# Tuning a minibinder against a response regulatory domain

The starting design is a helical, 68-residue minibinder that rests its first, third and fourth helices against a response regulatory domain-containing protein from an Omnitrophica bacterium. All structures and binding effects described here are computed; none has been measured.

Target sequence: MPYIILLMEDDDVLRRYLAKLLRGDGFEVIEAPTIKTAVESVQEQKIDIVVADLKMPDDTAIGFMNKISDLRLHIPVIIMTAYGDWETYLEALDLGVCAYLNKPIEYSDLKEKIKIGLLKNKH

Starting binder: SEAEAEKKEEEEFDVLFKEAIEELEAEGAKRGMSDEETRKFLKPGNLVSHPDFMKKVRARRKARLAAQ

The predicted pose of the binder on its target:
């Protein structure tokens, strides 16, 4: 059975294109244009790894990580951001993020981080 | 259904992606890029970080919606 990626990105063009590439590489992809939709998705089905834009229209990926922690869900999270700074990076590390990637995204780097994150999530 | 609407939107984006790629190919040819250079530069993974690709897809989507 394919690994399931939750892709949290509000930019429809980037989200659709990334989802297309990830599906072509054999992943199942659940797309979430908002944090609300993302939280609903993790409650409705098993998610193996999250790829999230830091800033979303209704909250941040850090806010998302706090919400899933409150739900006692332990899902690896990769953050993508155009707005990365040192304070935000350190906050993400404290929450145990698997990787923190600056936009524009290098797809080969993203795919490598996904594979590493999935290996760490093996029971 | 939601599943049919999602599949249709995915197919519509696939068309927009293809058209944006064709536009980039034409621009490269116009500037004397070899076929090999164009093919390498326009690999699907490289397009994720290509600022003009995403801009072209957004512009084509906007124009298509406005023409409805």
């Amino acid at each position: 059975m394919p690994y399931i990626i939750l892709l949290m990105e509000d930019d429809d063009v980037l989200r659709r294109y990334l989802a297309k590439l990830l599906r072509g590489d054999g992943f199942e992809v659940i797309e979430a244009p908002t944090i609300k939709t993302a939280v609903e998705s993790v409650q409705e089905q098993k998610i193996d790894i999250v790829v999230a834009d830091l800033k979303m229209p209704d909250d941040t990926a850090i806010g998302f990580m706090n919400k899933i922690s409150d739900l006692r869900l332990h899902i690896p999270v990769i953050i993508m951001t155009a707005y990365g700074d040192w304070e935000t990076y350190l906050e993400a590390l404290d929450l145990g993020v698997c990787a923190y990637l600056n936009k524009p995204i290098e797809y080969s780097d993203l795919k490598e981080k996904i594979k590493i994150g999935l290996l760490k999530n093996k029971h | 259904s939601e599943a049919e609407a999602e599949k249709k939107e995915e197919e519509e984006f696939d068309v927009l992606f293809k058209e944006a790629i064709e536009e980039l190919e034409a621009e490269g040819a116009k500037r004397g890029m070899s076929d090999e250079e164009t093919r390498k530069f326009l690999k699907p993974g490289n397009l994720v970080s290509h600022p003009d690709f995403m801009k072209k897809v957004r512009a084509r989507r906007k124009a298509r919606l406005a023409a409805q």

The binder sits mainly on one target helix. Binder residues Phe17, Leu47, Val48, Phe53 and Met54 surround target Tyr17, while binder Phe13 and Val57 cover target Val13. Salt bridges link the binder's first helix to target Arg16 and Lys20, and its fourth to target Asp11 and Asp12. Each variant modifies the running best, initially this design.

## Variant 1

Can p.Pro44Leu with p.Ser49Tyr be regarded as beneficial for engaging the target?

Result: No, the pair is predicted to be detrimental.

Binder Pro44 makes a backbone hydrogen bond to target Tyr17, and binder Ser49 rests on target Pro104. The variant cannot be placed reliably. Two larger side chains may crowd the third helix, though either could be responsible.

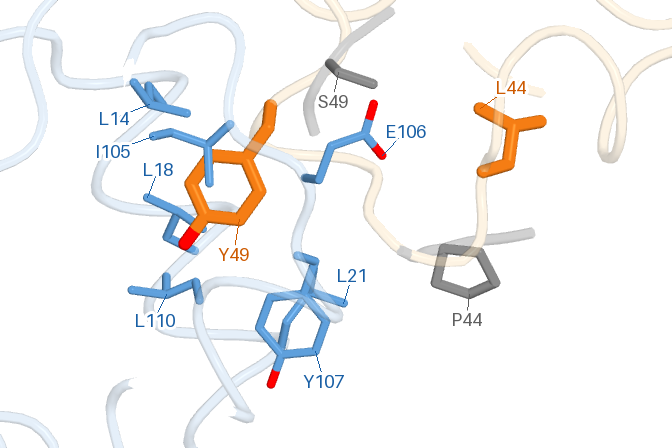
Changes p.Pro44Leu and p.Ser49Tyr are overlaid on the earlier pose, with old side chains gray, new ones orange and target residues, including Leu18, Ile105 and Tyr107, blue. In every panel, a dashed line is a polar contact in that particular model; some don't hold up in repeat predictions, and the text doesn't count them.

## Variant 2

Does the variant with p.Phe17Tyr and p.Met54Trp outperform the running best at binding?

Result: No, it is predicted to underperform.

Binder Phe17 lies against target Arg16, Tyr17 and Lys20, and binder Met54 against target Leu14 and Tyr17. No dependable arrangement emerges afterward. The added hydroxyl or the bulky tryptophan may fit poorly.

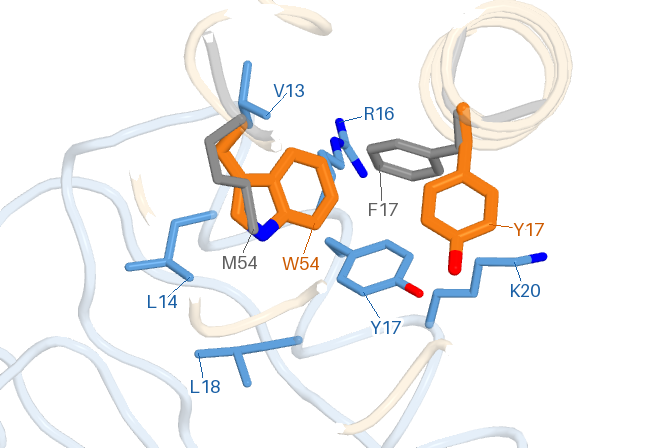
Changes p.Phe17Tyr and p.Met54Trp are overlaid on the earlier pose beside target Leu14, Arg16, Tyr17 and Lys20.

## Variant 3

What does p.Glu9Asp do to the interaction with the target?

Result: It loosens the modelled interaction.

Binder Glu9 both packs against target Arg16 and forms a salt bridge with it. Aspartate keeps the charge but is one carbon shorter, and the binder's placement becomes uncertain, suggesting that reach matters here.

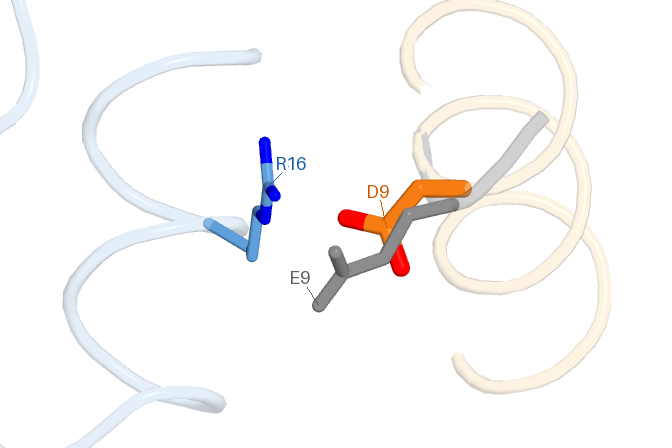
Change p.Glu9Asp is overlaid on the earlier pose beside target Arg16.

## Variant 4

After p.Phe17Leu, does the binder hold the target more or less avidly?

Result: Less avidly, the prediction suggests.

The binder's ring spans target Arg16, Tyr17 and Lys20, whereas leucine yields no trustworthy pose. Hydrophobicity alone seems insufficient, perhaps because a smaller, branched side chain cannot replace the flat face.

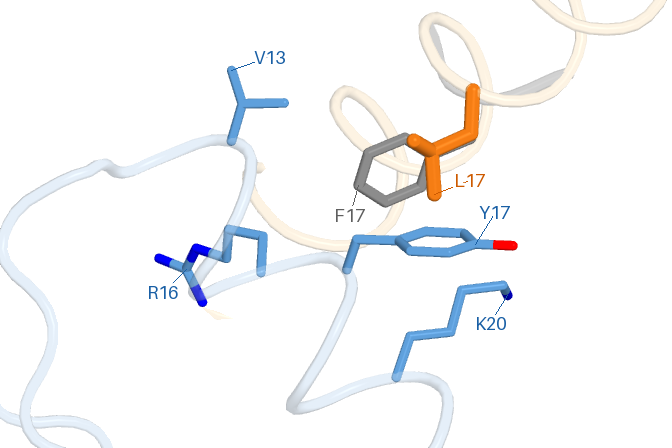
Change p.Phe17Leu is overlaid on the earlier pose beside target Arg16, Tyr17 and Lys20.

## Variant 5

Would swapping in p.Glu6Asn and p.Phe53Leu be an upgrade for binding?

Result: No, a predicted downgrade.

Binder Glu6 pairs with target Arg16, and binder Phe53 touches target Tyr17. This variant removes both a charge and a ring, and its position is unresolved. The two losses cannot be separated here.

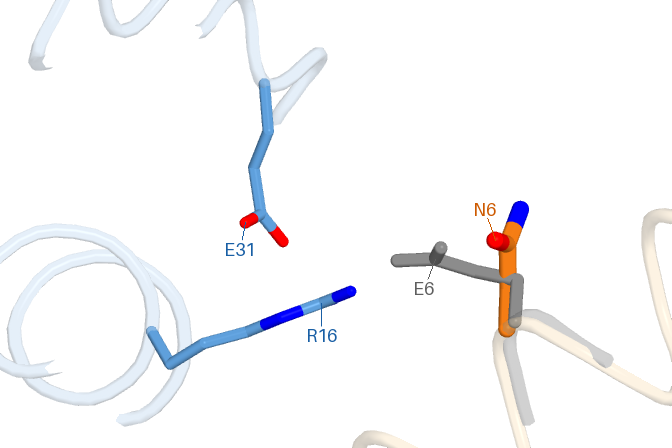
Change p.Glu6Asn is overlaid on the earlier pose beside target Arg16 and Glu31.

## Variant 6

Weaker or stronger: the binder with p.Pro44Val and p.Phe53His?

Result: Weaker, as computed.

Both original residues meet target Tyr17, the proline through its backbone and the phenylalanine by packing. The new contacts are uncertain. Valine may alter the backbone geometry, or histidine may be too polar.

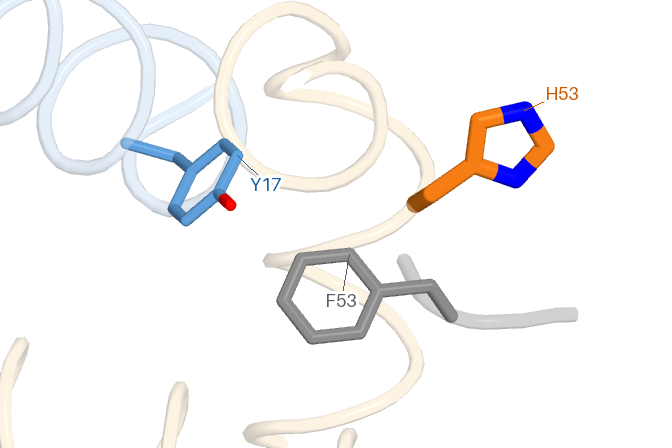
Change p.Phe53His is overlaid on the earlier pose beside target Tyr17.

## Variant 7

Can p.Phe17Trp with p.Leu47Met be considered beneficial for engagement?

Result: No, the expected effect is detrimental.

Binder Phe17 and Leu47 both help enclose target Tyr17, and their replacements give no convincing complex. Tryptophan may be too large, although the more flexible methionine could also be responsible.

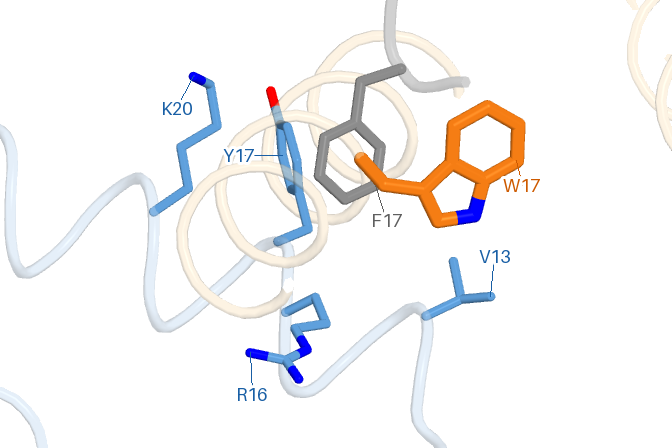
Change p.Phe17Trp is overlaid on the earlier pose beside target Arg16, Tyr17 and Lys20.

## Variant 8

Does a binder carrying p.Glu9Leu and p.Leu47Ile outperform the running best?

Result: No, it underperforms in the prediction.

Leucine cannot reproduce the salt bridge from binder Glu9 to target Arg16, and isoleucine shifts the branch point of a side chain touching target Tyr17. Either could hurt, and the pose is too doubtful to interpret.

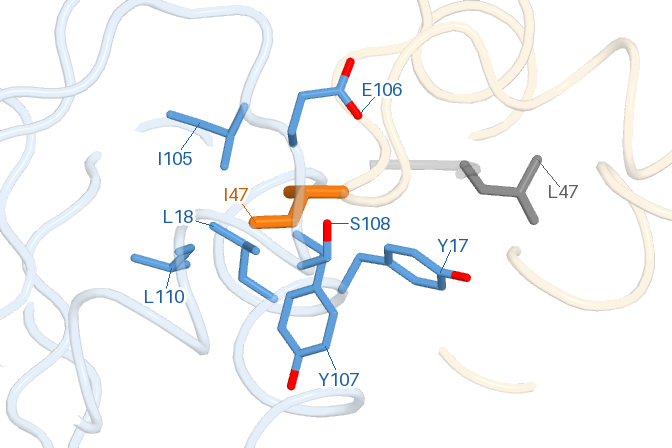
Change p.Leu47Ile is overlaid on the earlier pose near target Tyr17, Leu18, Ile105 and Tyr107.

## Variant 9

What do p.Gly28Ala and p.Met54Phe do to the interaction?

Result: They are predicted to tighten it greatly.

Binder Phe54 keeps methionine's contacts with target Leu14 and Tyr17 and adds target Val13, so a rigid ring may fill this hydrophobic patch better. Binder position 28 has no lasting target contact before or after, but alanine could steady the first helix. Neither change is isolated, and both enter the new running best.

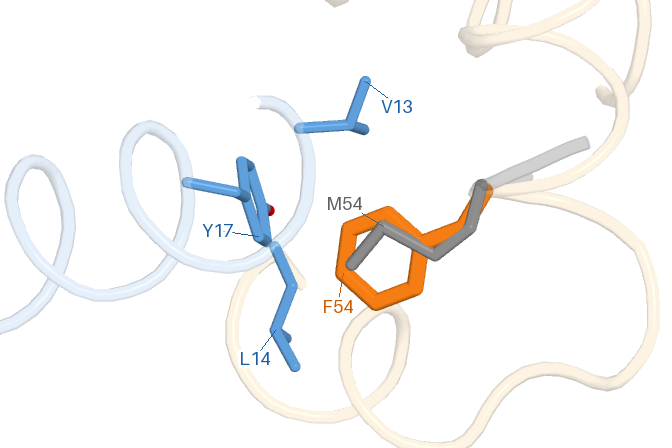
Change p.Met54Phe is shown with target Val13, Leu14 and Tyr17.

## Variant 10

After p.Phe13Tyr and p.Lys30Ala, is the target bound more or less avidly?

Result: More avidly, according to the prediction.

Binder Phe13 touches target Asp12, Val13 and Arg16, and tyrosine retains the last two. Binder position 30 stays off the interface. These contacts do not explain the gain, but both changes carry forward.

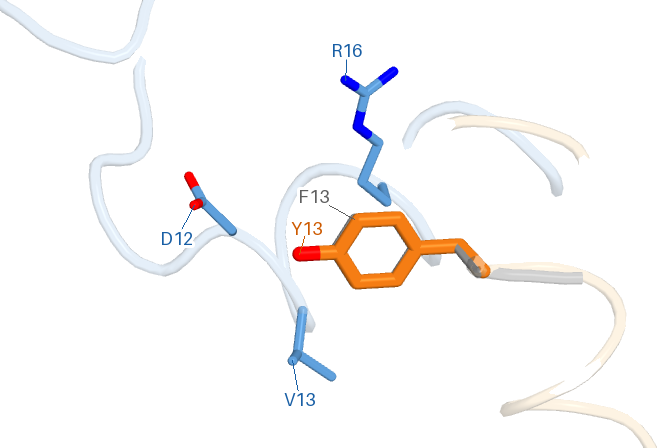
Change p.Phe13Tyr is shown with target Asp12, Val13 and Arg16.

## Variant 11

Would introducing p.Ser49Val and p.Phe54Lys upgrade binding?

Result: No, it is a large predicted downgrade.

Binder Ser49 now only grazes the target loop from Pro104 to Glu106, while binder Phe54 covers target Val13, Leu14 and Tyr17. The variant has no reliable placement. A charge on that hydrophobic patch is the likelier problem, though valine may contribute.

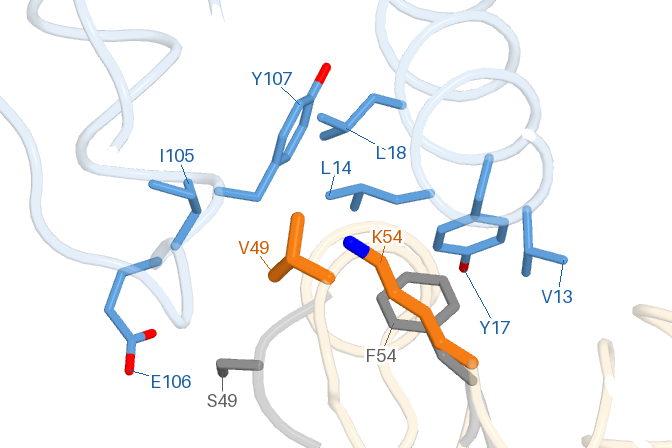
Changes p.Phe54Lys and p.Ser49Val are overlaid on the earlier pose near target Val13, Leu14, Tyr17 and Ile105.

## Variant 12

Weaker or stronger: the binder with p.Arg61Met?

Result: Weaker, as modelled.

Binder Arg61, initially salt-bridged to target Asp12, only brushes it in the running best. Methionine settles against target Val13 instead. That contact may not repay the loss of a positive charge near acidic target residues.

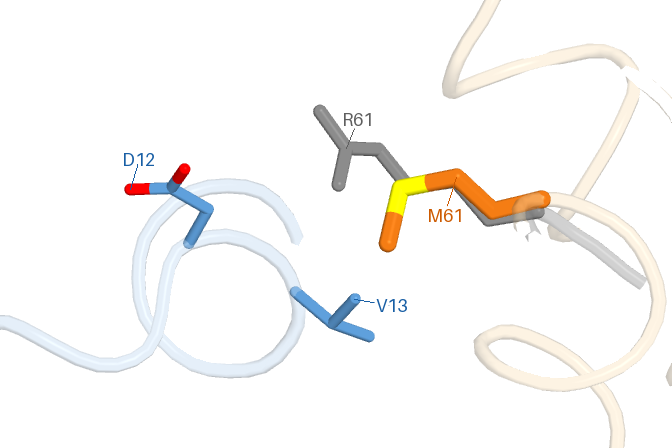
Change p.Arg61Met is shown with target Asp12 and Val13.

## Variant 13

Can p.Phe17Arg be counted as beneficial for engagement?

Result: No, it is predicted to be highly detrimental.

Arginine replaces the ring lying against target Arg16, Tyr17 and Lys20, and the pose becomes uncertain. It probably sacrifices packing while bringing a positive charge close to two others.

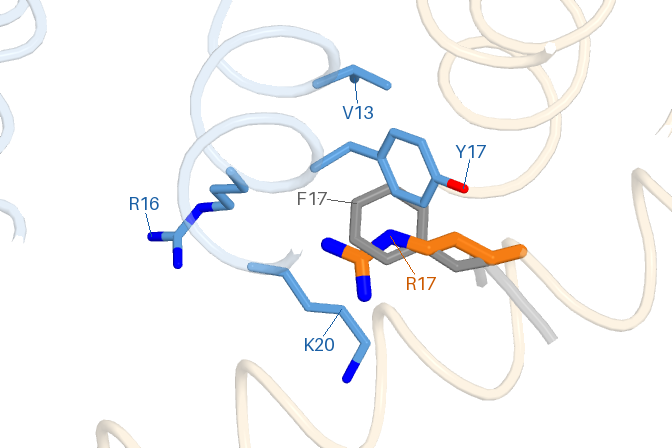
Change p.Phe17Arg is shown with target Val13, Arg16, Tyr17 and Lys20.

## Variant 14

Does the p.Phe53Ser variant outperform the running best at binding?

Result: No, it is expected to underperform by a wide margin.

Binder Phe53 leans on target Tyr17, whereas serine gives no clear binding arrangement. A small polar side chain plausibly leaves a hole in the cluster around that tyrosine.

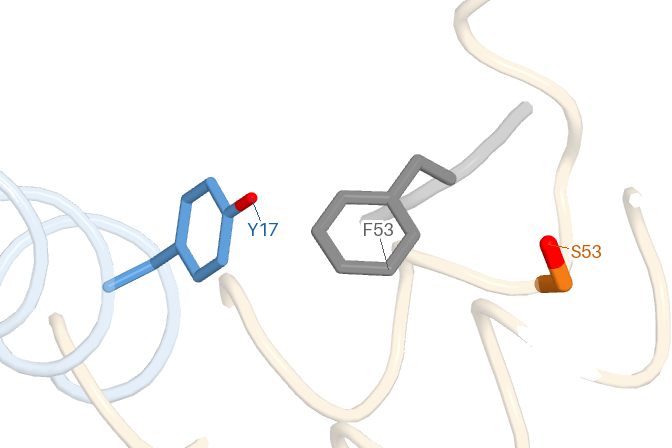
Change p.Phe53Ser is overlaid on the earlier pose beside target Tyr17.

## Variant 15

What does p.Phe41Ala do to the interaction?

Result: It tightens the computed interaction.

Position 41 lies in the binder's second helix, where neither side chain touches the target consistently. Direct contacts offer no explanation, though the helices might settle differently without the ring. The change joins the running best.

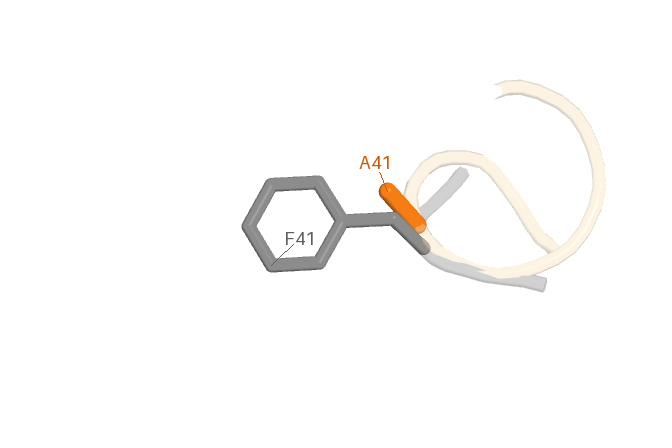
Change p.Phe41Ala is shown, with no target residue near enough to draw.

## Variant 16

After p.Tyr13Arg, does the binder engage more or less avidly?

Result: Far less avidly, the prediction indicates.

In the running best, binder Tyr13 covers target Asp12 as well as Val13 and Arg16. With arginine, no credible pose emerges. Lost ring packing and repulsion from target Arg16 may outweigh any attraction to the aspartate.

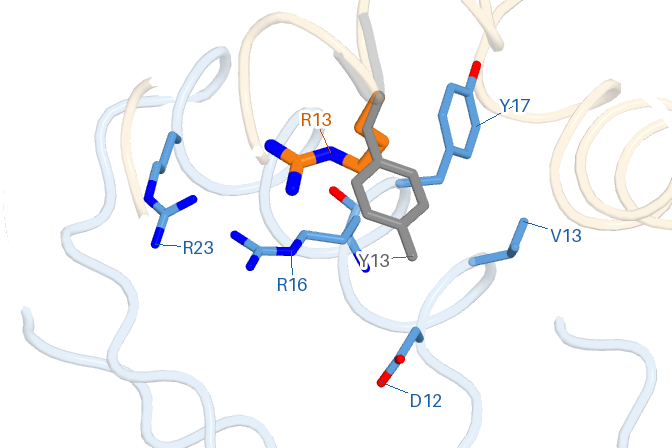
Change p.Tyr13Arg is overlaid on the earlier pose near target Asp12, Val13 and Arg16.

## Variant 17

Would swapping in p.Phe53Tyr be an upgrade for binding?

Result: No, a computed downgrade.

Either ring packs against target Tyr17. Elsewhere, binder Glu6 no longer sits near the like charge of target Glu31, which should if anything help. The contacts leave the loss unexplained, although burying a hydroxyl could be costly.

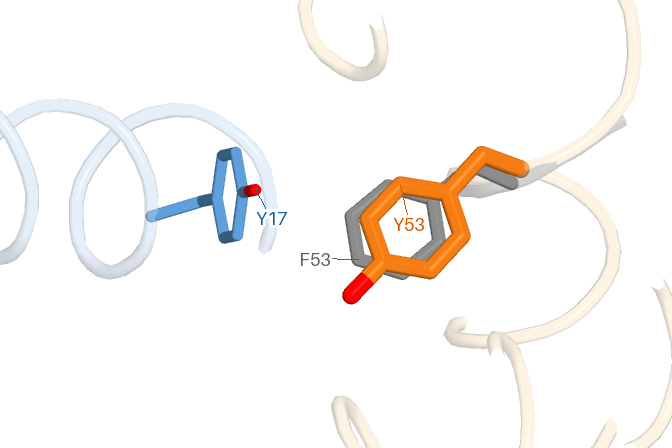
Change p.Phe53Tyr is shown with target Tyr17.

## Variant 18

Weaker or stronger: the binder with p.Glu6Ala?

Result: Neither; predicted binding is about the same.

Binder Glu6 forms a salt bridge with target Arg16 but also lies near target Glu31. Alanine makes no persistent contact, so the lost attraction and relieved repulsion may cancel. The running best keeps glutamate.

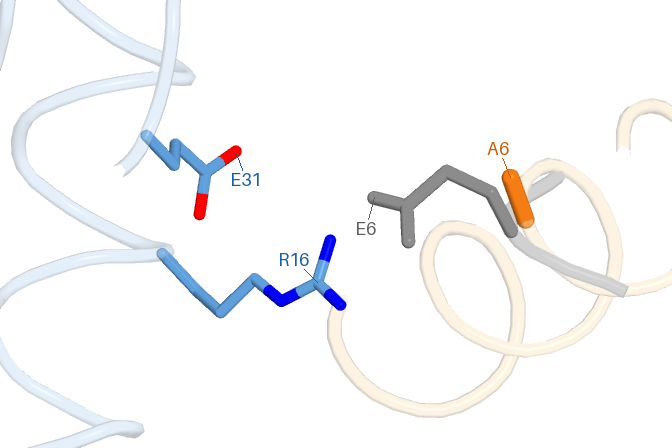
Change p.Glu6Ala is shown with target Arg16 and Glu31.

## What this target wants

The overall best is variant 15, carrying p.Phe13Tyr, p.Gly28Ala, p.Lys30Ala, p.Phe41Ala and p.Met54Phe. It is predicted to bind far better than the start, with a confidently modelled interface.

Final binder: SEAEAEKKEEEEYDVLFKEAIEELEAEAAARGMSDEETRKALKPGNLVSHPDFFKKVRARRKARLAAQ

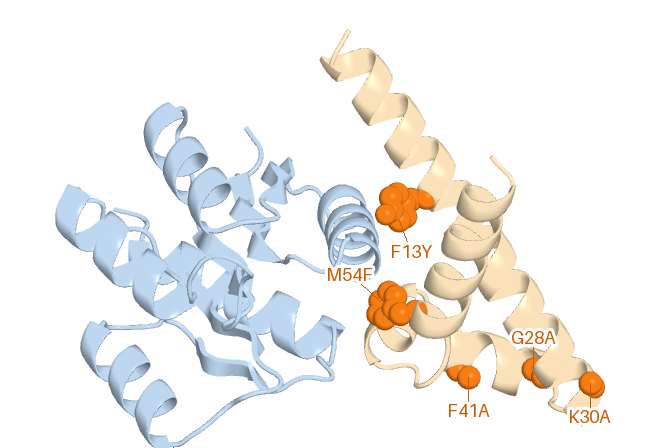
The final complex shows the target in pale blue and the binder in pale orange, with side chains that differ from the start as orange spheres.

The predictions favor a hydrophobic enclosure for target Tyr17, built from binder Phe17, Leu47, Val48, Phe53 and Phe54, with a backbone hydrogen bond from binder Pro44. Phenylalanine beats leucine and arginine at binder position 17, and serine and tyrosine at 53. Binder Phe54 and Tyr13 both cover target Val13 and belong to favored variants, though each arrives with a second change. Positions outside the interface also count, as binder Ala41 shows.

Around this core, the predictions favor complementary charges: glutamate's full reach at binder position 9 for target Arg16, and arginine over methionine at 61. Binder Glu6 appears dispensable. Binder Asp14 and Arg58 keep salt bridges to target Lys20 and Asp11, respectively, and binder Val57 stays against target Val13, but none of the three is varied.

Above all, the predictions argue against shrinking binder Phe53 to a small polar residue, or replacing the binder's rings at 13, 17 and probably 54 with positive charges.